# An antibody Fv against a teleost HP domain-containing protein

The target was an HP domain-containing protein from Teleostei, possibly a single domain of it.

Target sequence: MTPLSPFLQVYPYEALIVTTRGRNRLPKDVDRARLERHLSPEEFYQVFGMTMTEFDRLALWKRNELKKQARLF

Starting Fv, with the heavy (H:) and light (L:) chains each numbered sequentially: VH: EVQLQQSGAELVRPGASVKLSCKASGYTFTEHNMHWVKQTPVHGLEWIGAILLRYGIIVYNQKFKGKATLTADISSTTAYMELRSLTSEDSAVYFCISESDSLSEDYWGQGTTLTVSS VL: DIVMTQSPSSLAVSAGEKVTLSCKSSQSVLHPTNNVNYLAWYQQKPGLSPTLLIYWASNRYSGVPDRFTGSGSGTDFTLTITSVQAEDLAVYYCKQDDQGVTFGGGTKLEIK

Predicted complex (target, then binder):
Amino acid sequence: MTPLSPFLQVYPYEALIVTTRGRNRLPKDVDRARLERHLSPEEFYQVFGMTMTEFDRLALWKRNELKKQARLF
Amino acid sequence: EVQLQQSGAELVRPGASVKLSCKASGYTFTEHNMHWVKQTPVHGLEWIGAILLRYGIIVYNQKFKGKATLTADISSTTAYMELRSLTSEDSAVYFCISESDSLSEDYWGQGTTLTVSS
Amino acid sequence: DIVMTQSPSSLAVSAGEKVTLSCKSSQSVLHPTNNVNYLAWYQQKPGLSPTLLIYWASNRYSGVPDRFTGSGSGTDFTLTITSVQAEDLAVYYCKQDDQGVTFGGGTKLEIK
């Protein structure tokens, strides 16, 4: 039996953004390598203009550029 | 059919700037990414950067930051690359490339030969 | 930056022979979410622009003869031409485009 993956805590976009100098104080339970995963599906679409499924089909460098533009890198 | 028509060969002096163009047709210009690549016998193919037109993002290879400036004019479906402070190291064939995000197809322009000499 | 290393740098073979060209990346180019290798092969005939042969490591682009076969995963990739023809005279490049875009140095194939 495969255990269920833990759900990530959902946070509003404003709680997840990272400043250029790294001064943003992120919630303690976020995955810093995958900040975008903490968005609700609705807010993910508003931020990136696509679903998470569509986003995951992009090459890594393109995904990273979109995350940087959104301050979630 | 997709076509990328690049501007003609350029002969320029060191220190000058040049602006190369790439006219696209046969597809919706803003639905593809436009890349630029440099080719020399010594270094082969080198990626310069891209405009991700769908997303409004310009990305440069770090090696070419400060050397190349990428722009596009959506109304004329034309991409441009400006190269500044030219030296003999900039002599090359330059290609523009239209790429879909799926990476299952791309289309290359015919290339523009740039010669920088005294 | 991912470095792409191609070998050999050049070779000459007789028509009808099988050739195997190597491309190695300094880091995996296997995409972690969709399990796709973002690795392409290009053919550049003399005086012409490169043309796409293989995408996603092993998919032949439309119109490419089935004698061209791409294989490999992660860091080690191979282009095989099972019966080389005179028209295959070209330089062959690999490219990764998962982490930035980088090309290999090319392999020049000549036909004796």
């Amino acid at each position: 039996m495969t255990p269920l993956s833990p759900f990530l805590q959902v946070y509003p976009y404003e709680a997840l953004i990272v400043t250029t100098r790294g001064r943003n104080r992120l919630p303690k339970d976020v995955d810093r390598a995958r900040l975008e995963r903490h968005l609700s599906p609705e807010e993910f679409y508003q931020v990136f203009g696509m679903t998470m499924t569509e986003f995951d089909r992009l090459a890594l460098w393109k995904r990273n550029e979109l995350k940087k533009q959104a301050r979630l890198f | 059919e997709v076509q990328l028509q690049q501007s003609g060969a350029e002969l320029v002096r060191p220190g000058a700037s040049v602006k190369l163009s790439c006219k696209a047709s046969g597809y919706t210009f803003t639905e593809h990414n436009m890349h630029w690549v440099k080719q020399t016998p010594v270094h082969g193919l080198e990626w310069i950067g891209a405009i991700l037109l769908r997303y409004g993002i310009i990305v440069y290879n770090q090696k070419f930051k400060g050397k190349a400036t990428l722009t596009a004019d959506i109304s004329s479906t034309t991409a441009y690359m400006e190269l500044r402070s030219l030296t003999s190291e900039d002599s090359a064939v330059y290609f523009c490339i239209s790429e879909s995000d799926s990476l299952s197809e791309d289309y290359w322009g015919q290339g523009t030969t740039l010669t920088v000499s005294s | 930056d991912i470095v792409m290393t191609q070998s050999p740098s050049s070779l000459a073979v007789s028509a009808g022979e099988k050739v195997t060209l190597s491309c190695k990346s300094s880091q995996s180019v296997l995409h972690p979410t969709n399990n796709v290798n973002y690795l392409a092969w290009y053919q550049q005939k003399p005086g012409l622009s490169p043309t796409l042969l293989i995408y996603w490591a092993s998919n032949r682009y439309s119109g490419v003869p089935d004698r061209f076969t791409g294989s490999g995963s992660g860091t080690d990739f191979t282009l095989t031409i099972t019966s080389v023809q005179a028209e295959d005279l070209a330089v062959y490049y690999c490219k990764q485009d998962d982490q930035g875009v980088t090309f290999g140095g090319g392999t020049k194939l000549e036909i004796k």

Nothing here was measured in a lab; every structure and every outcome was a computed prediction.

## The light chain beside target residues 56 to 59

Step 1 changed L:tyrosine 38 to phenylalanine, and in predicted binding it tied with the reference, our best design so far. L:Tyr38, in CDR-L1, had hydrogen-bonded to the backbone of the target's Arg57 and rested against Ala59. Without the hydroxyl that bond disappeared, but the ring now touched target Leu58 too, and H:Asp101 gained packing with target Lys62. The gains and the loss apparently cancelled, and we kept the tyrosine.

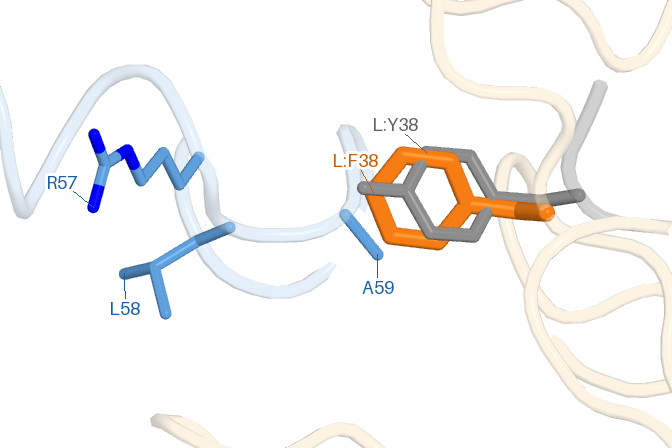
L:tyrosine 38 to phenylalanine beside target Arg57, Leu58 and Ala59, with the old side chain gray, the new one orange and the target blue. In every panel, a dashed line is a polar contact in that particular model; a bond that most other predictions lack is treated as absent in the text.

In step 2, carrying L:asparagine 34 to arginine, the binder was predicted to bind worse than the reference. The asparagine had only grazed the target's Asp56 and Arg57, and the variant could not be placed reliably. A long, positive side chain may have been unwelcome so near Arg57.

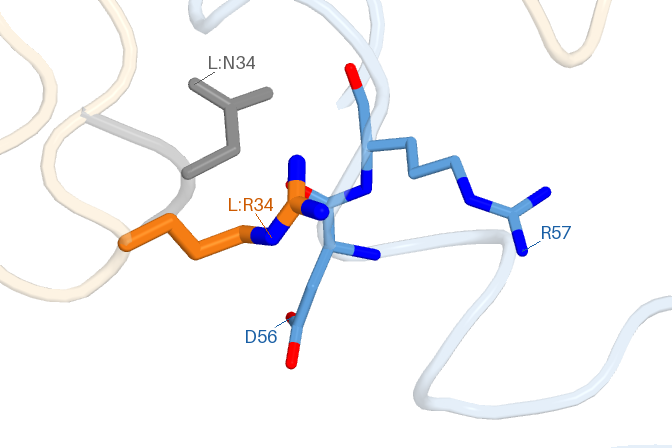
L:asparagine 34 to arginine, with target Asp56 and Arg57.

## CDR-H2 and the target's Trp61

Step 3 took H:leucine 52 to tryptophan, and predicted affinity went sharply down. The leucine had lain against the target's Trp61, as did H:His35, H:Val59 and L:Val101. The variant gave no trustworthy complex, perhaps because a second large ring could not fit into that cluster.

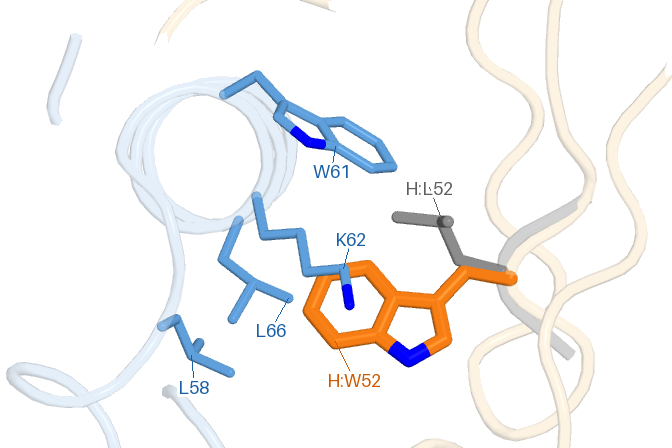
H:leucine 52 to tryptophan, with target Leu58, Trp61, Lys62 and Leu66.

Step 4 combined H:tyrosine 55 to glycine, H:isoleucine 57 to glutamate, H:aspartate 101 to proline and L:valine 101 to tyrosine. The modelled association was far weaker than the reference's. H:Tyr55 had covered target Met50 and Leu66, and H:Ile57 had covered Glu65, Leu66 and Gln69. H:Asp101 had formed a salt bridge with Lys62, and L:Val101 had touched Trp61. Stripping away nonpolar surface and putting an acid near Glu65 both looked costly, but with no dependable pose we could not divide the blame.

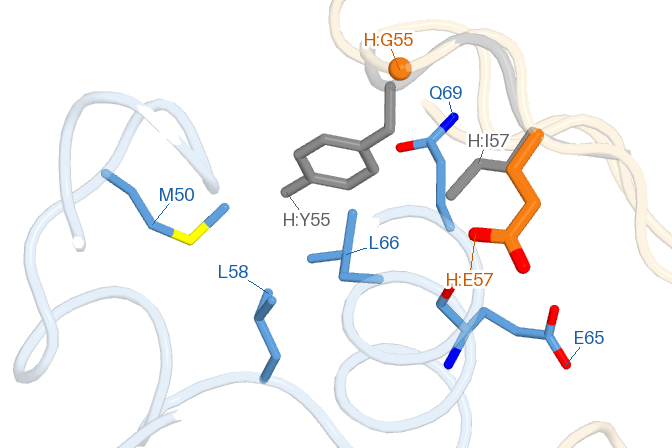
H:isoleucine 57 to glutamate and H:tyrosine 55 to glycine, laid onto the earlier pose with target Met50, Leu58, Glu65, Leu66 and Gln69.

## CDR-L1 at the target's Arg63

In step 5, taking on L:histidine 31 to asparagine improved predicted binding. The histidine had both leaned on the target's Arg63 and hydrogen-bonded to it. Asparagine kept the hydrogen bond, while nearby L:Thr33 gained its own bond and packing with Arg63. The smaller amide may have let the loop settle closer. This variant became the reference.

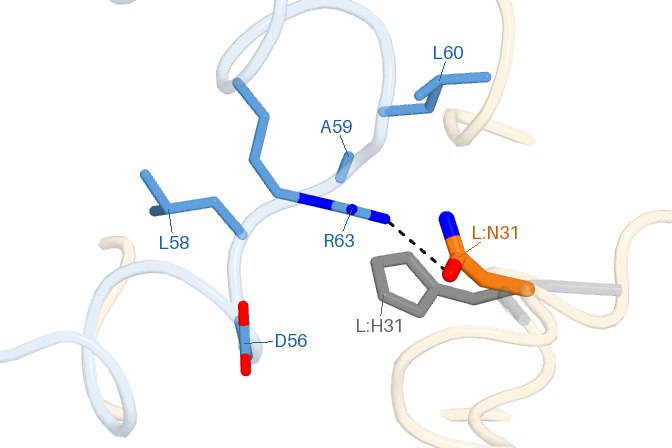
L:histidine 31 to asparagine, with target Asp56, Leu58, Ala59, Leu60 and Arg63.

## Around the heavy-chain loops

Step 6 set H:arginine 54 to tyrosine against the new reference, and the predicted advantage went to the reference by a wide margin. The arginine, in CDR-H2, had reached the backbone of Gly49 in a target loop with a hydrogen bond. Tyrosine held no lasting contact. Arginine's long, flexible arm, tipped with hydrogen-bond donors, probably suited that backbone better than a stiff ring.

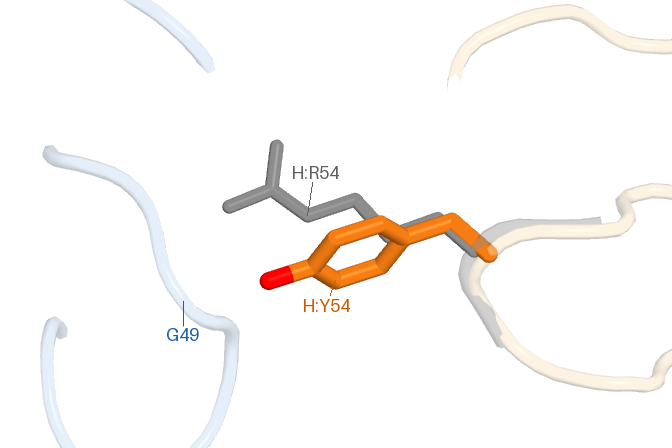
H:arginine 54 to tyrosine, with target Gly49.

With H:leucine 52 to valine, in step 7, the binder was expected to bind far worse than the reference. No reliable pose emerged to show what became of the contact with target Trp61. Since a larger and a smaller residue had now both lost heavily, the site seemed to require leucine's particular size and shape.

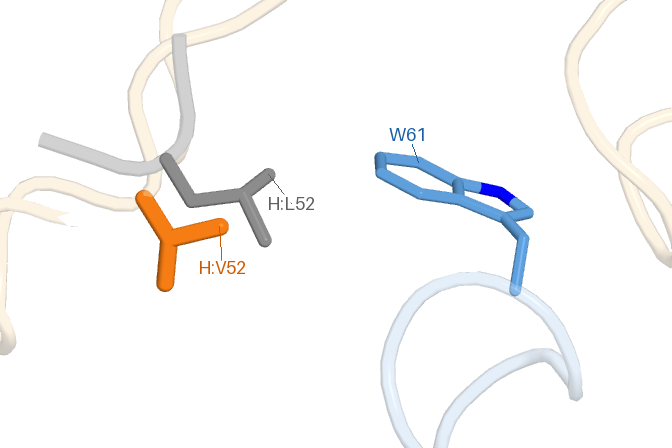
H:leucine 52 to valine, with target Trp61.

Step 8 lengthened H:asparagine 33 to glutamine, and computed affinity fell. This CDR-H1 asparagine had hardly reached the target's Lys62, whereas glutamine packed against it and formed a hydrogen bond. So the design gained contacts and still fared worse, a result the contacts did not explain.

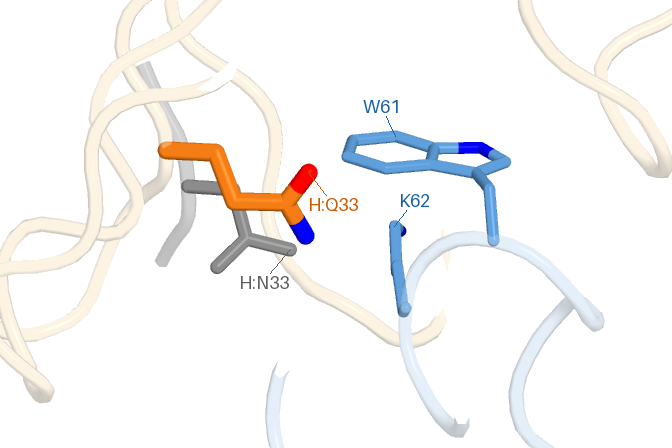
H:asparagine 33 to glutamine, with target Trp61 and Lys62.

## CDR-H2 and CDR-L3

Step 9 brought together H:tyrosine 55 to histidine, H:valine 59 to glutamate, L:aspartate 97 to asparagine and L:valine 101 to proline. The predicted hold on the target was much weaker than in the reference. There, H:Tyr55 had packed with target Met50 and Leu66 and made backbone-mediated hydrogen bonds with Phe48 and Gln69. Both valines had touched Trp61, and the backbone of L:Asp97 had bonded to it. A charge between Trp61 and Glu65, or a proline distorting CDR-L3, could have done harm, but the pose was too uncertain to say.

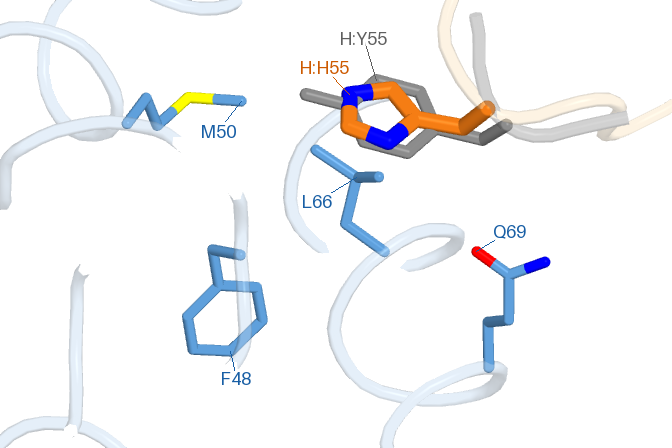
H:tyrosine 55 to histidine, with target Phe48, Met50, Leu66 and Gln69.

In step 10, adopting L:aspartate 98 to tyrosine left predicted binding about the same. The backbone-to-backbone bonds with target Leu60 and Trp61 survived, as they need no particular side chain. The ring traded a further bond to the Leu60 backbone for packing on Ala59 and Leu60. Elsewhere, L:Asn31 gained a bond to the Asp56 backbone, while H:Arg54 let go of Gly49 and L:Thr33 of Arg63. We kept the aspartate.

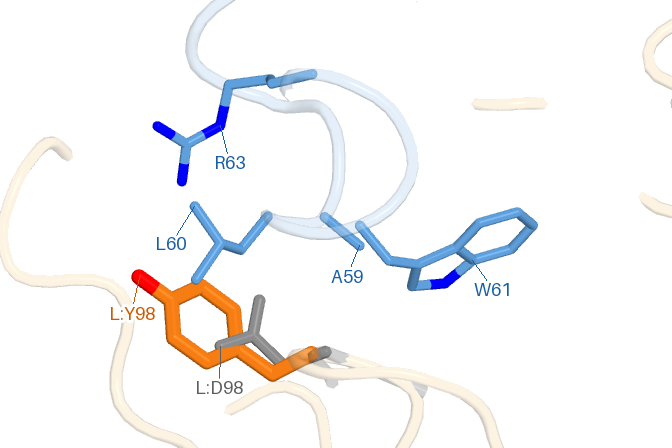
L:aspartate 98 to tyrosine, with target Ala59, Leu60, Trp61 and Arg63.

Step 11 made four replacements: H:tyrosine 55 to aspartate, H:valine 59 to alanine, L:asparagine 34 to aspartate and L:glycine 100 to glutamate. The reference had a large predicted advantage, and the variant found no convincing placement. The heavy-chain replacements removed surface that had met target Met50, Leu66, Trp61 and Glu65. The light-chain ones put acids where L:Asn34 had bonded to the Asp56 backbone and L:Gly100 had brushed Trp61. Any of these could have contributed.

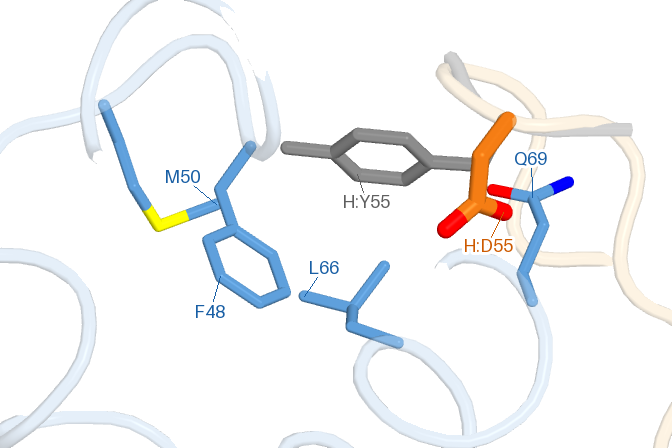
H:tyrosine 55 to aspartate, laid onto the earlier pose with target Phe48, Met50, Leu66 and Gln69.

## CDR-L1 at the target's Arg57

Step 12 returned to L:tyrosine 38 to phenylalanine, now alongside L:Asn31, and the binder was predicted to bind better than the reference. As before, the ring gave up its bond to the target's Arg57 backbone and packed against Leu58 and Ala59. This time, however, L:Asn34 bonded to that backbone and packed against Arg57, plausibly making up for the missing hydroxyl. The value of this replacement thus seemed to depend on its neighbours. The variant became the reference.

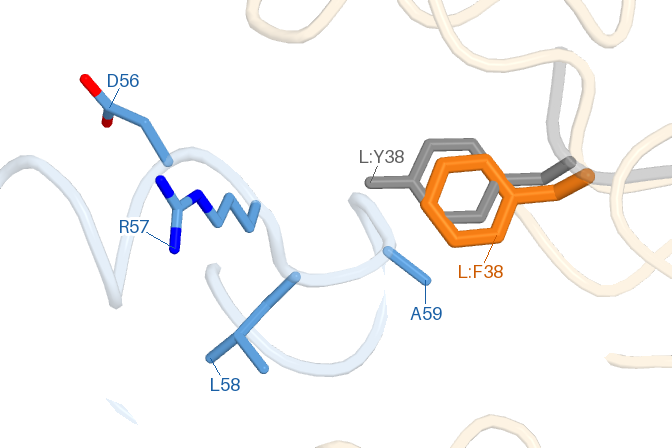
L:tyrosine 38 to phenylalanine, with target Asp56, Arg57, Leu58 and Ala59.

## CDR-H3 and the tip of CDR-H2

Step 13 changed H:serine 102 to threonine, and predicted affinity stayed flat. Neither residue kept up a contact with the target, so the extra methyl group presumably had little to act on. The reference stood.

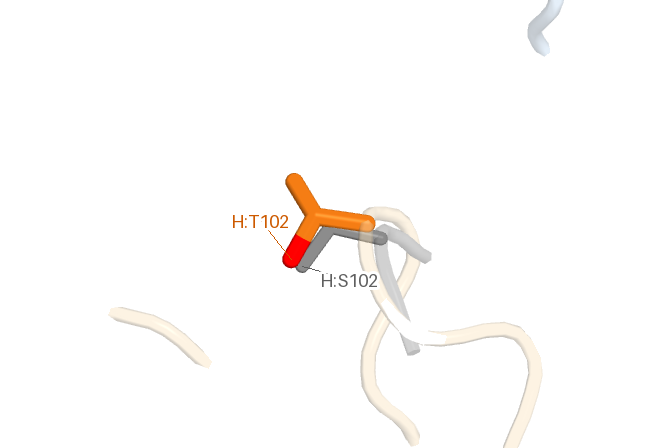
H:serine 102 to threonine, with no target residue near enough to be drawn.

In step 14, with H:arginine 54 to histidine, the modelled association was weaker than in the reference. The bond to the target's Gly49 backbone was lost again, and nothing stable replaced it. Both rings tried here had failed to make the link, which suggested that arginine's reach or charge mattered.

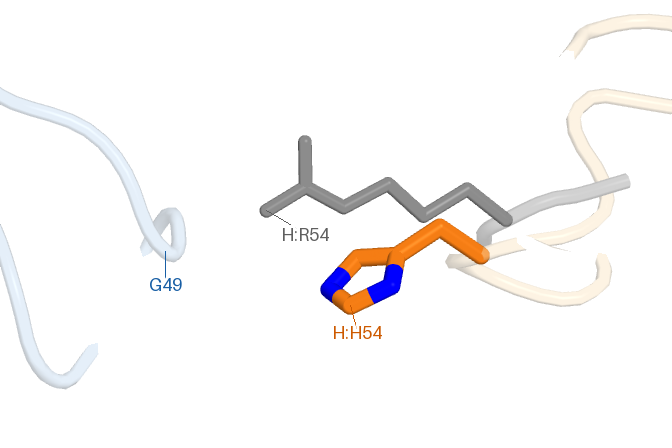
H:arginine 54 to histidine, with target Gly49.

In step 15, accepting H:aspartate 101 to glycine brought no real change in predicted binding. That was surprising, because the aspartate had packed against target Leu58 and Lys62 and formed a salt bridge with the lysine, while glycine made no persistent contact. Perhaps H:Glu99, which also paired with Lys62, was sufficient. We retained the aspartate.

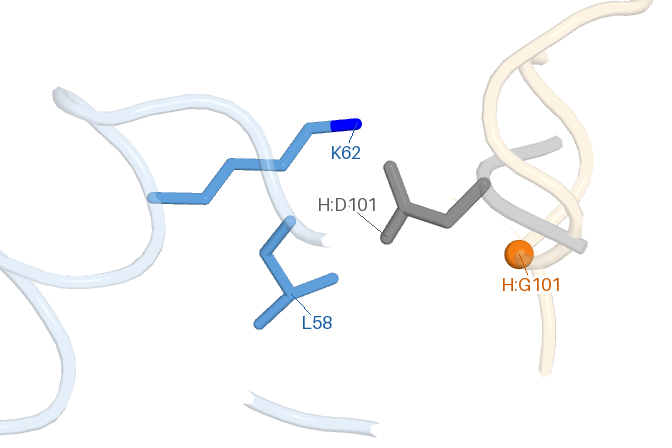
H:aspartate 101 to glycine, with target Leu58 and Lys62.

## The two CDR3 loops and their neighbours

Step 16 joined H:serine 102 to threonine, H:leucine 103 to glycine, L:aspartate 98 to tyrosine and L:glutamine 99 to aspartate. Against the reference, the predicted advantage went to the variant. L:Tyr98 preserved the backbone pairing with target Leu60 and Trp61 and packed against Leu60, which L:Asp99 touched just as the glutamine had. H:Thr102 only skimmed Arg57, and position H:103 had no steady contact before or after.

Around them, the framework residue H:Trp47 reached target Trp61, and L:Asn31 bonded to the Asp56 backbone. H:Asp101 exchanged packing on Lys62 for a backbone hydrogen bond, and L:Asn34 lost its bonds to the Asp56 and Arg57 backbone. The threonine and tyrosine had each tied when tried alone, so no single replacement could be credited. All four went into the new reference.

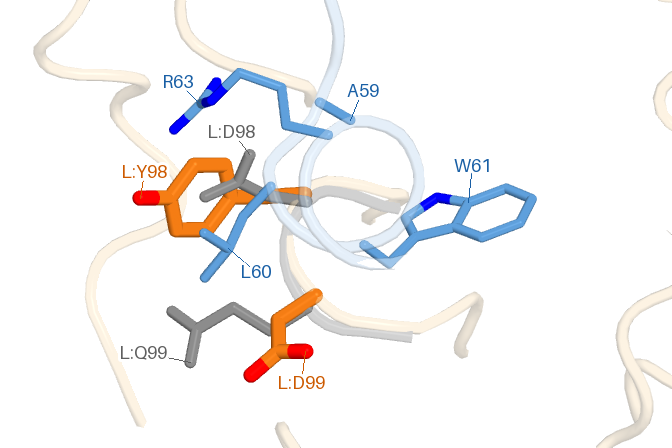
L:aspartate 98 to tyrosine and L:glutamine 99 to aspartate, with target Ala59, Leu60, Trp61 and Arg63.

Step 17 carried H:glutamate 99 to tyrosine, H:serine 100 to glycine, L:threonine 33 to isoleucine and L:aspartate 99 to lysine, and the binder was predicted to bind far worse than the reference. The salt bridge from H:Glu99 to target Lys62 vanished. Isoleucine, lacking threonine's hydroxyl, lost the bonds to Arg63 and the Asp56 backbone and kept only packing on Asp56. H:Gly100 still grazed Lys62, and L:Lys99 still touched Leu60. The pose also shifted, separating H:Trp47 from Trp61 and L:Asn31 from the Leu58 backbone. The lost polar contacts were plausible causes, though none was tested alone.

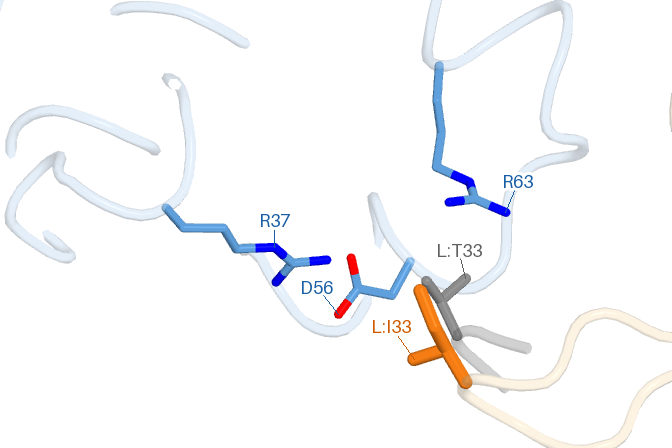
L:threonine 33 to isoleucine, with target Arg37, Asp56 and Arg63.

Step 18 combined H:leucine 52 to isoleucine, H:aspartate 101 to threonine, H:threonine 102 to isoleucine and L:tyrosine 98 to glycine. Computed affinity dropped steeply, and no credible pose remained. The replaced residues had, in turn, packed on target Trp61, paired with Lys62, skimmed Arg57 and covered Leu60. Earlier steps made H:52 a suspect, but glycine at L:98 might also have loosened the backbone pairing with the target.

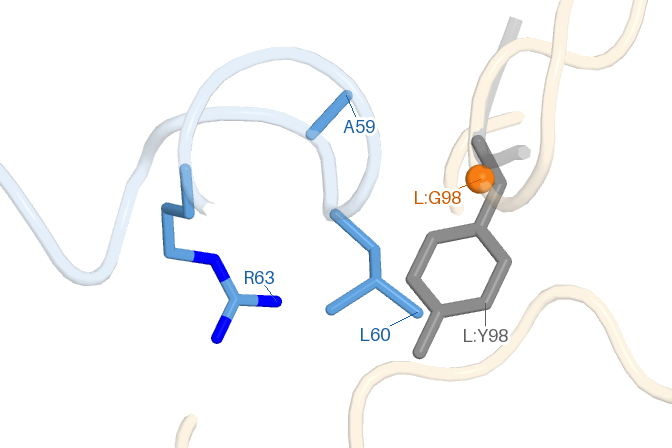
L:tyrosine 98 to glycine, with target Ala59, Leu60 and Arg63.

## What this target wanted from a binder

The best design overall came from step 16. It was predicted to bind far better than the start, with a confidently modelled interface. Its new residues were L:Asn31, L:Phe38, L:Tyr98, L:Asp99, H:Thr102 and H:Gly103.

Final sequence: VH: EVQLQQSGAELVRPGASVKLSCKASGYTFTEHNMHWVKQTPVHGLEWIGAILLRYGIIVYNQKFKGKATLTADISSTTAYMELRSLTSEDSAVYFCISESDTGSEDYWGQGTTLTVSS VL: DIVMTQSPSSLAVSAGEKVTLSCKSSQSVLNPTNNVNFLAWYQQKPGLSPTLLIYWASNRYSGVPDRFTGSGSGTDFTLTITSVQAEDLAVYYCKQDYDGVTFGGGTKLEIK

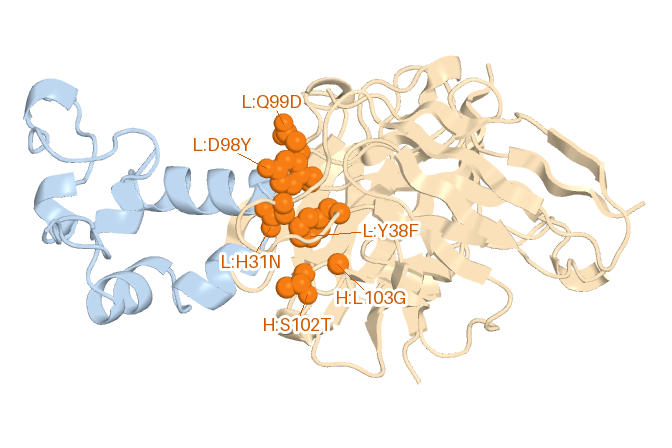
The whole final complex, with the target pale blue, the binder pale orange and the side chains that differ from the start as orange spheres.

The predictions favored a snug, largely nonpolar enclosure for the target's Trp61, built from H:His35, H:Trp47, H:Leu52, H:Val59 and L:Val101, with leucine specifically at H:52. Beside it, the aromatic H:Tyr55 and aliphatic H:Ile57 covered the patch around Met50, Leu66 and Gln69, although these two were only ever changed in groups.

On the light chain, the predictions favored small polar residues at L:31 and L:33 to hydrogen-bond with target Arg63 and the Asp56 backbone. Once L:Asn31 was present, phenylalanine was preferred at L:38, against Leu58 and Ala59. CDR-L3 held Leu60 and Trp61 through its backbone, with either aspartate or tyrosine at L:98. Target Lys62 was met by two acids, of which H:Asp101 appeared dispensable while H:Glu99 remained.

The predictions argued against resizing H:Leu52, swapping H:Arg54 for a ring, and putting arginine at L:34 or glutamine at H:33. They also went against every combination that put an acid in or beside the nonpolar patches while replacing H:Tyr55.